The surface that the binder covered was mostly a face of β-strands, together with nearby loops and the target's C-terminal tail. The target was a SiaC family regulatory phosphoprotein domain-containing protein from Pseudomonadota, and the binder was a 118-residue nanobody. All structures and binding effects here were model predictions, and experiments might show something different.

Target sequence: MDNLYIAATTTSPEIDFQFDQNVLTFRGESYPENAAAFYAPVIEQLRAYLASCRDVVITVEVTLTYFNSSSTKMLFSVFDALDQAASAGNQVLVRWFRDAEDETILEFGEELQADFTAIQFTDCPVAT

Starting nanobody: QVQLQESGGGLVQAGGSLRLSCAASAAINGNYWVGWYRQAPGKERAAAAAATPSGVTRAADSVKGRFTISRDNAKNTVYLQMNSLKPEDTAVYYCAAGNVLSINYQYWGQGTQVTVSS

Folding the sequences together gives this model.
């Protein structure tokens, strides 16, 4: 299947899914006017990719410096799909990059880790 | 401030190889994305390869399998190994670095010319 790239805007993140290399990246800020409309094709492509994965190591890098509540709902759907793939025998490595002093993003990452126990979640604080 | 300086460009025949180096004036490992960009005559500057602080690398589709980005943290140097070069790879190649939390690369080199002849 073809790789997925969506350029960042002022309200939506860069999506860079290199399916042929098993590297998935989210980068930027996320507060689109319609989070479901932005994320629906992303989640659809992600689910199709994950359904084709067997005994694969998948690297996910998330560098979201801000996201609103509607985006958090969509991110839960993303991580649920990743967690299901991990439970199905893939190794899913999530690296959660954040400002070292941003406790809000830290706490959301902790919620994801608590809910999605099959993924290998690493908090990656960055000094700025 | 971080200053970046590219080297290793030049004239090479199609099918050949070339290794570009990018020296950084300060440590750029840890919290920085690094990348190589190129600009062909009359075109916009485009990404060729990038690496995350954790060492995950990416390459543009047009160079995938032929170009490899790497870094030597002890030397504060980023490399681009270019194999199986084609005339369409002719461009000015720029090294870039930016904090992983920033959307934009903050530091850019001045560029090095790569010319691939048939």
């Amino acid at each position: 299947m073809d790789n997925l790239y969506i350029a960042a805007t002022t309200t939506s993140p860069e999506i860079d899914f290199q399916f042929d290399q098993n590297v998935l990246t989210f980068r930027g800020e996320s507060y689109p006017e319609n989070a479901a409309a932005f994320y629906a094709p992303v989640i659809e492509q992600l689910r199709a990719y994950l359904a084709s994965c067997r005994d694969v190591v998948i690297t996910v890098e998330v560098t979201l410096t801000y996201f609103n509540s509607s985006s958090t709902k969509m991110l839960f759907s993303v991580f649920d799909a990743l967690d299901q793939a991990a439970s199905a025998g893939n190794q899913v490595l999530v690296r959660w990059f954040r400002d070292a002093e941003d406790e809000t993003i830290l706490e959301f990452g902790e919620e994801l880790q608590a809910d999605f126990t099959a993924i290998q979640f690493t908090d990656c604080p960055v000094a700025t | 401030q971080v200053q970046l300086q590219e080297s290793g460009g030049g004239l090479v025949q199609a099918g050949g190889s070339l290794r570009l180096s990018c020296a950084a004036s300060a440590a750029i490992n840890g919290n920085y994305w690094v990348g190589w960009y190129r600009q062909a005559p009359g075109k916009e500057r485009a990404a060729a390869a990038a690496a995350t602080p954790s060492g995950v690398t990416r390459a543009a589709d047009s160079v995938k399998g032929r170009f490899t980005i790497s870094r030597d943290n002890a030397k504060n140097t980023v490399y681009l190994q270019m194999n199986s070069l084609k005339p369409e790879d002719t461009a000015v190649y720029y090294c870039a670095a930016g904090n992983v939390l920033s959307i934009n690369y903050q530091y850019w080199g001045q560029g090095t010319q790569v010319t691939v002849s048939s």

Residues were numbered sequentially along each chain, without an antibody numbering scheme. The starting design could not be placed reliably on the target, so its residues had no dependable contacts.

Step 1 made N31K in the nanobody's CDR1. The variant ranked worse and was dropped. Its placement was also uncertain, leaving no contacts to explain the loss.

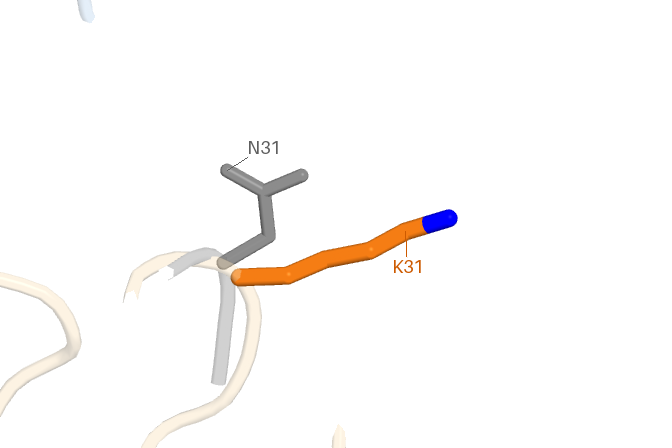
N31K, with the old side chain in gray and the new one in orange; target residues are blue in these close-ups, though none is near enough to appear here. Only one of the repeated predictions is pictured each time, with dashes for its possible hydrogen bonds; the text follows the consensus of the predictions, so the two can differ.

Step 2 tried Y105L in CDR3 of the starting design. It came out behind in the prediction and was discarded. The binding mode remained unresolved, and so did the reason.

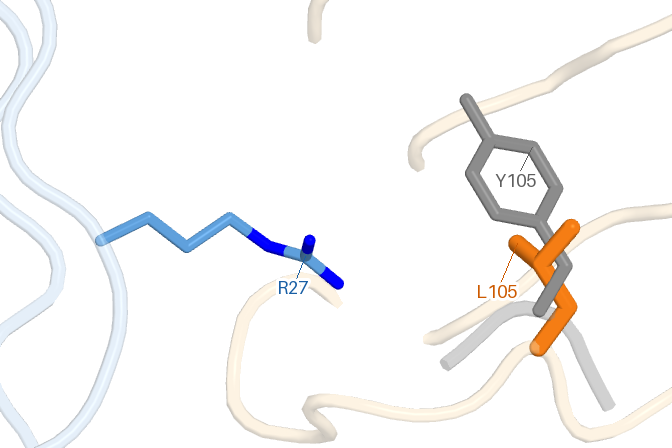
Y105L beside target R27.

Step 3 combined W33Y in CDR1 with S102F in CDR3, neither of which had a known partner. The result was a large predicted gain, and this became the best design so far. The nanobody now had a defined position: Y33 lay against target R27, and the backbone of F102 hydrogen-bonded to the same arginine. Aromatic rings pair well with arginine's flat guanidinium group, which may have helped, but neither mutation could be credited alone.

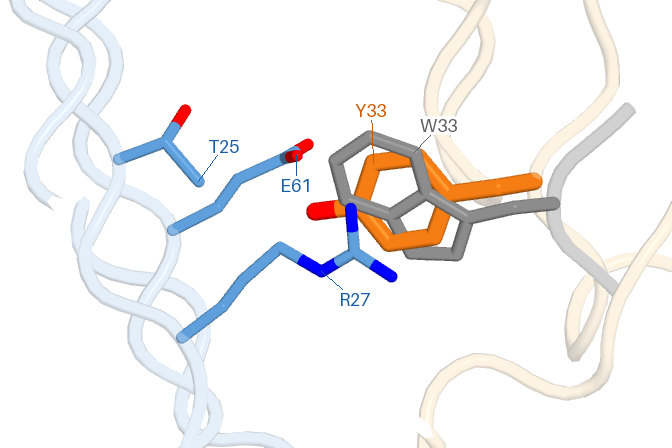
W33Y with target T25, R27 and E61.

Step 4 introduced S54K and V56S in CDR2. S54 had hydrogen-bonded to target E61 and R95, and V56 had rested on target V23. Predicted affinity decreased sharply, and the pair was dropped. The model no longer settled on a pose. A lysine near target R95 might have been repelled, although the two effects were not separated.

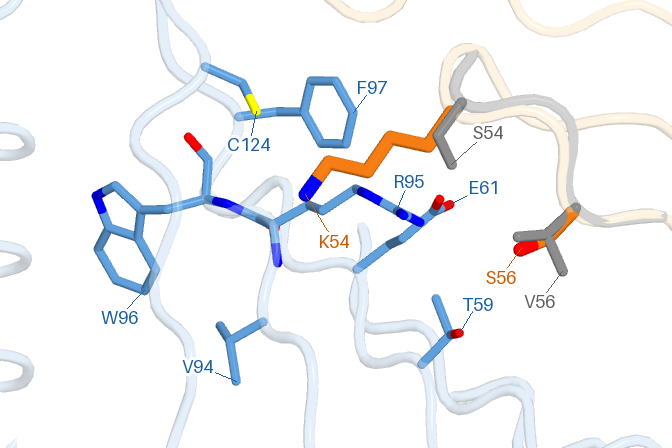
S54K and V56S overlaid on the earlier pose, near target T59, E61, R95 and F97.

Step 5 paired N31E with L101Y. N31 had touched target V126, while L101 in CDR3 had packed against target R98, D99 and V126. The variant ranked far worse and was set aside. Its placement became unreliable, perhaps because of the added charge beside a valine, the bulkier ring, or both.

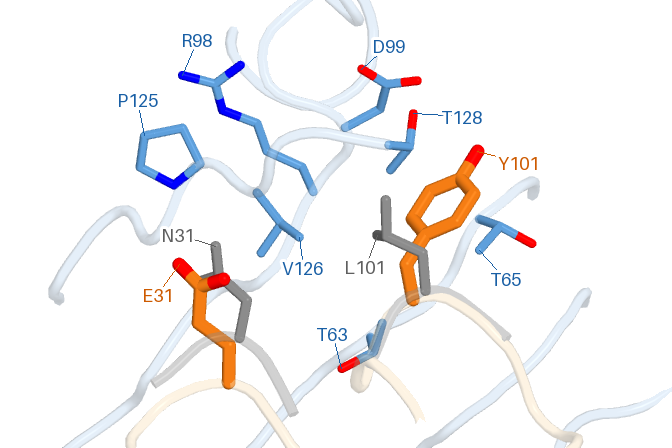
N31E and L101Y near target R98, D99, V126 and T128.

Step 6 tested S54D, replacing the serine that bonded to target E61 and R95. The prediction was essentially unchanged, so serine stayed. Aspartate formed a salt bridge with target R95 but lost the bond to E61, plausibly an even trade.

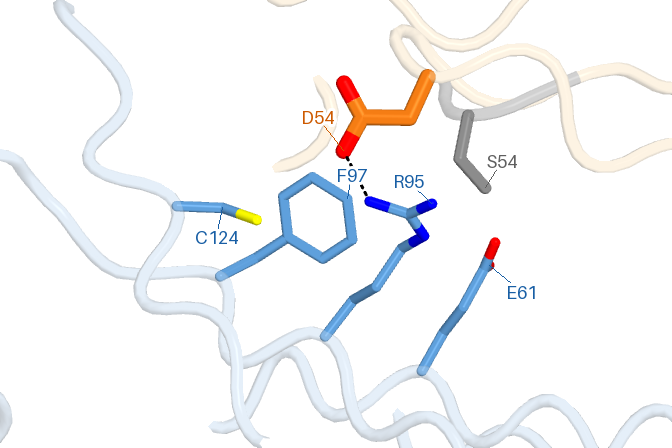
S54D with target E61, R95 and F97.

Step 7 made I103D in CDR3. The isoleucine had packed against target A8, E14 and R27, with a backbone hydrogen bond to R27. This brought a large predicted loss and was not kept. No dependable pose remained. Aspartate probably gave up nonpolar packing while bringing a negative charge near target E14.

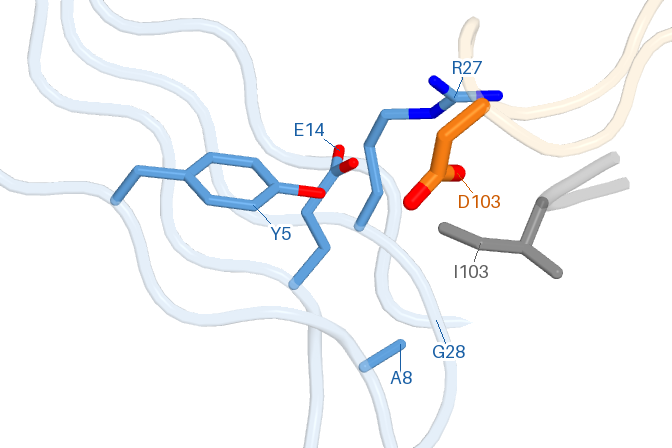
I103D overlaid on the earlier pose, near target A8, E14 and R27.

Step 8 was V56G, removing the CDR2 side chain that lay on target V23. It came out ahead in the prediction and was carried forward. Glycine only grazed target Q21 and V23, but binder T57 gained a hydrogen bond to target Q21, and binder R58 now packed against target Y5. The extra room or backbone freedom seemed to let the loop sit more snugly.

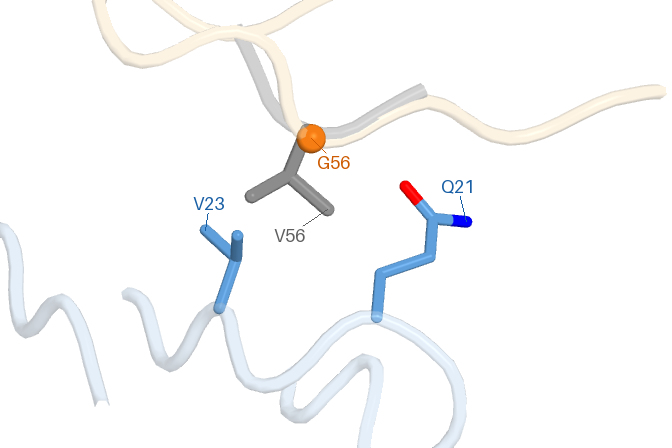
V56G with target Q21 and V23, the earlier binder overlaid on the new pose.

Step 9 tried L101W at the leucine that touched target R98, D99 and V126. The mutation was expected to reduce affinity greatly, and leucine was retained. Tryptophan still met target R98 and D99 and reached T63, T65 and T128, but left V126. The site apparently suited a compact aliphatic group better than a broad ring, despite the ring's wider reach.

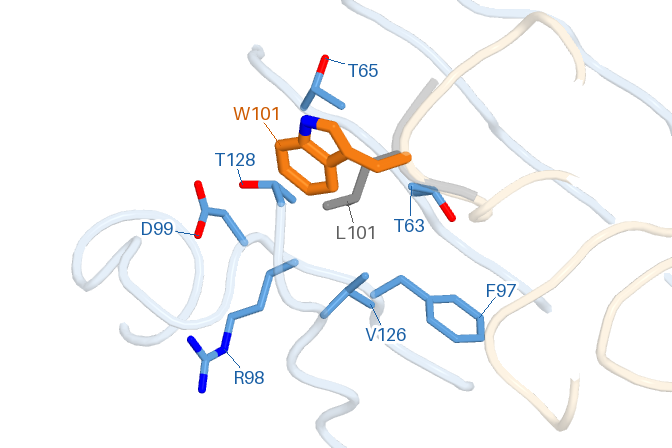
L101W among target T63, T65, R98, D99, V126 and T128.

Step 10 repeated I103D on the design carrying G56, where I103 lay against target R27 and G28. It ranked far worse and was dropped. The pose again became uncertain, suggesting that a nearby arginine could not compensate for lost hydrophobic packing.

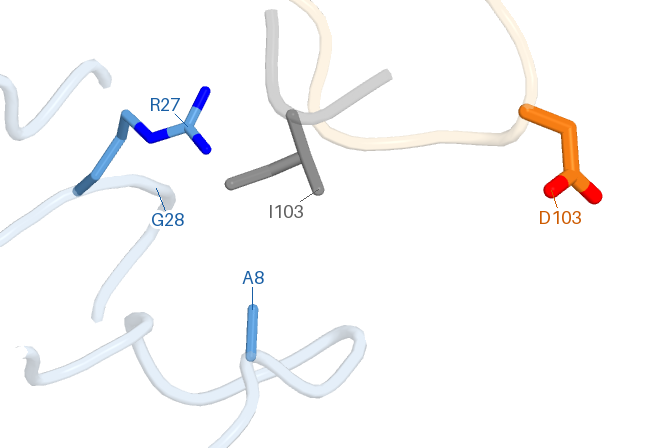
I103D overlaid on the earlier pose, near target A8, R27 and G28.

Step 11 made G98S at the base of CDR3, where the glycine had no persistent contact with the target. Predicted affinity increased, making this the best design so far. Serine had no lasting target contact either, so the interface did not explain the gain. It may have restrained the loop in a useful shape.

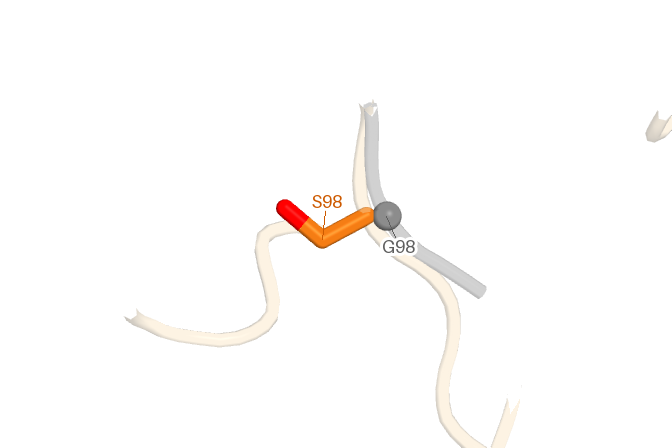
G98S, with no target residue close enough to be drawn.

Step 12 introduced Y33K in place of the ring lying on target R27. The variant came out far behind in the prediction and was discarded. Lysine put a positive charge close to that arginine, and the backbone bond from binder F102 to it disappeared. Repulsion and the missing ring were both likely causes.

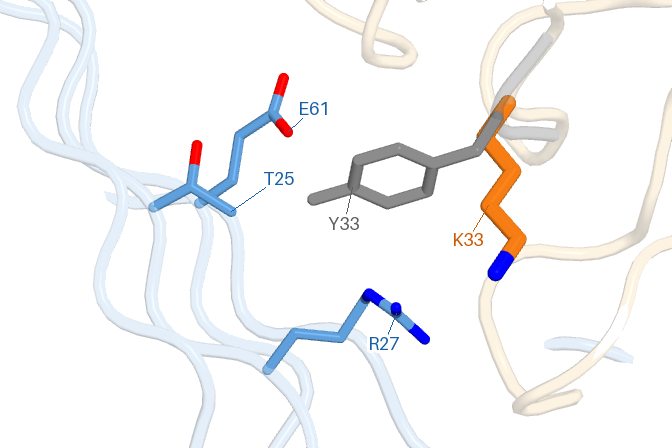
Y33K with target T25, R27 and E61.

Step 13 combined P53K and S54Y in CDR2. P53 had packed against target F97, while S54 had bonded to target E61 through both backbone and side chain, and also to R95. A large predicted loss followed, and neither was kept. The nanobody could no longer be placed with confidence. Losing proline's rigid ring or crowding the serine's site could each have been responsible.

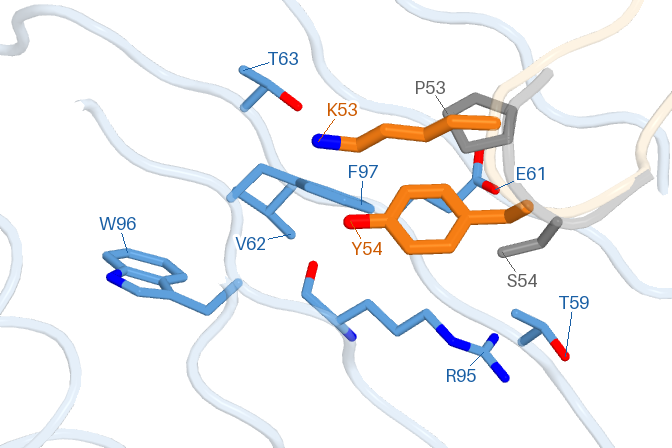
P53K and S54Y overlaid on the earlier pose, near target E61, R95 and F97.

Step 14 paired Y33A with R58K. Y33 had rested on target R27, and R58 in CDR2 had packed against target Y5 and formed a salt bridge with D16. Predicted affinity fell steeply, so both were dropped. Alanine made no lasting contact, and lysine kept the bridge to target D16 but lost Y5. Each mutation removed packing, and their shares of the loss were unknown.

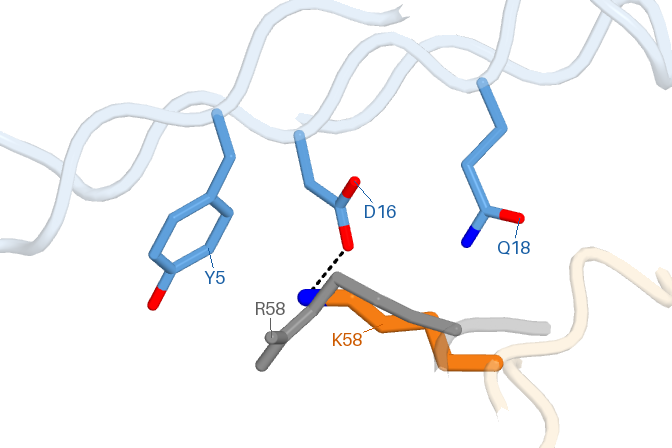
R58K with target Y5, D16 and Q18.

Step 15 tested G56N at the glycine that lightly brushed target Q21 and V23. It ranked far worse, and glycine stayed. Asparagine packed against target V23, but binder S54 lost its packing on target E61, T57 its bond to target Q21, and R58 its contact with target Y5. As with valine, a side chain here seemed to hold the loop out of position.

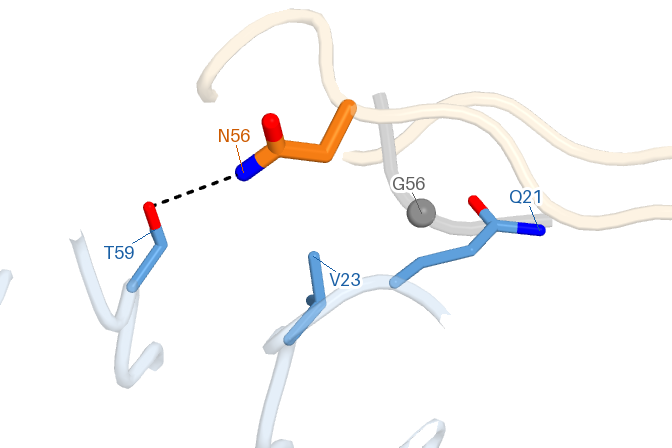
G56N with target Q21, V23 and T59.

Step 16 made S54N, again replacing the serine bonded to target E61 and R95. This was expected to reduce affinity substantially and was not adopted. Asparagine kept those hydrogen bonds and added packing against target T59 and R95, so the contacts did not account for the loss. Size alone was an unlikely explanation, since the similarly sized aspartate had been tolerated in an earlier design.

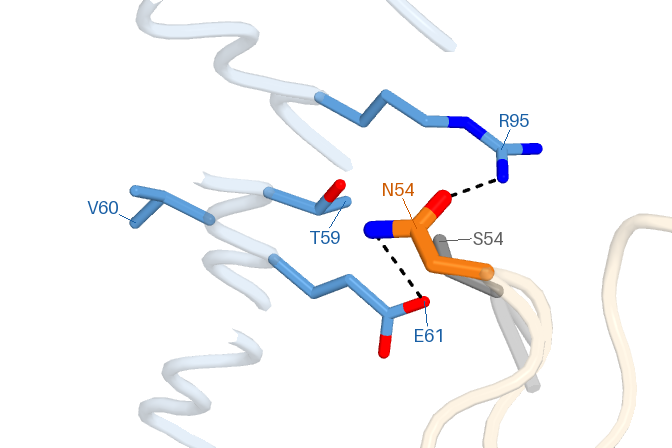
S54N with target T59, E61 and R95.

Step 17 tried Y33F, removing the hydroxyl from the ring on target R27. The variant ranked about the same, and tyrosine was retained. Phenylalanine packed against target T25 and R27, suggesting that the ring mattered more than its hydroxyl.

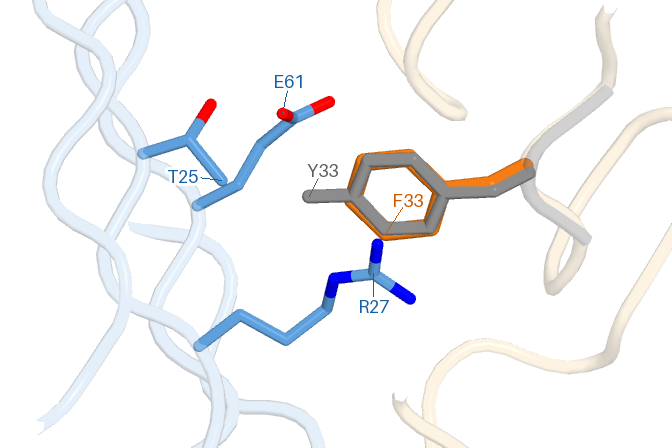
Y33F with target T25, R27 and E61.

The best design overall was the one from step 11, carrying W33Y, V56G, G98S and S102F. It ranked far better than the start, and its predicted interface was moderately confident.

Final nanobody: QVQLQESGGGLVQAGGSLRLSCAASAAINGNYYVGWYRQAPGKERAAAAAATPSGGTRAADSVKGRFTISRDNAKNTVYLQMNSLKPEDTAVYYCAASNVLFINYQYWGQGTQVTVSS

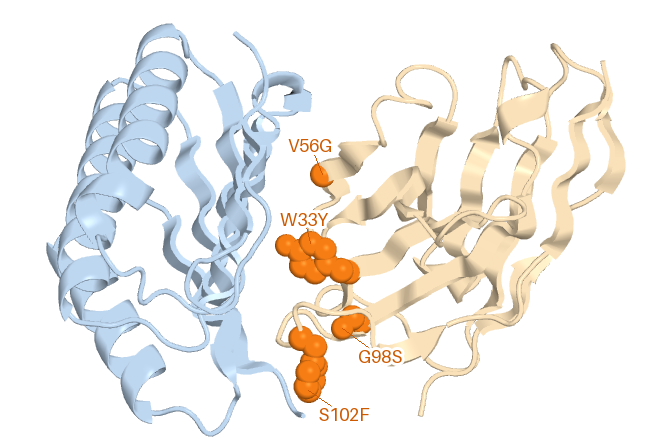
The final complex, with the target in pale blue, the binder in pale orange and the side chains that differ from the start as orange spheres.

On this target, the predictions favored surrounding R27 with a tyrosine or phenylalanine at binder position 33, the backbone of F102 and a hydrophobic I103, which also touched target A8. In CDR2 they favored serine at 54 for bonding to target E61 and R95, with aspartate about equal when tried. Glycine at 56 appeared to let binder T57 reach target Q21 and binder R58 reach target Y5, alongside its salt bridge to D16. In CDR3, leucine was preferred at 101, against target R98, D99 and V126, and serine at 98 helped without a steady contact.

Other modelled contacts were never tested singly in the bound pose: binder N31 with target V126, T52 with target E61, P53 and V100 with target F97, and N99 with the backbone of target A127. The predictions argued against lysine at binder position 33, aspartate at 103, tryptophan at 101 and asparagine at 54 or 56, and they did not reliably reward a side chain simply for touching more of the target.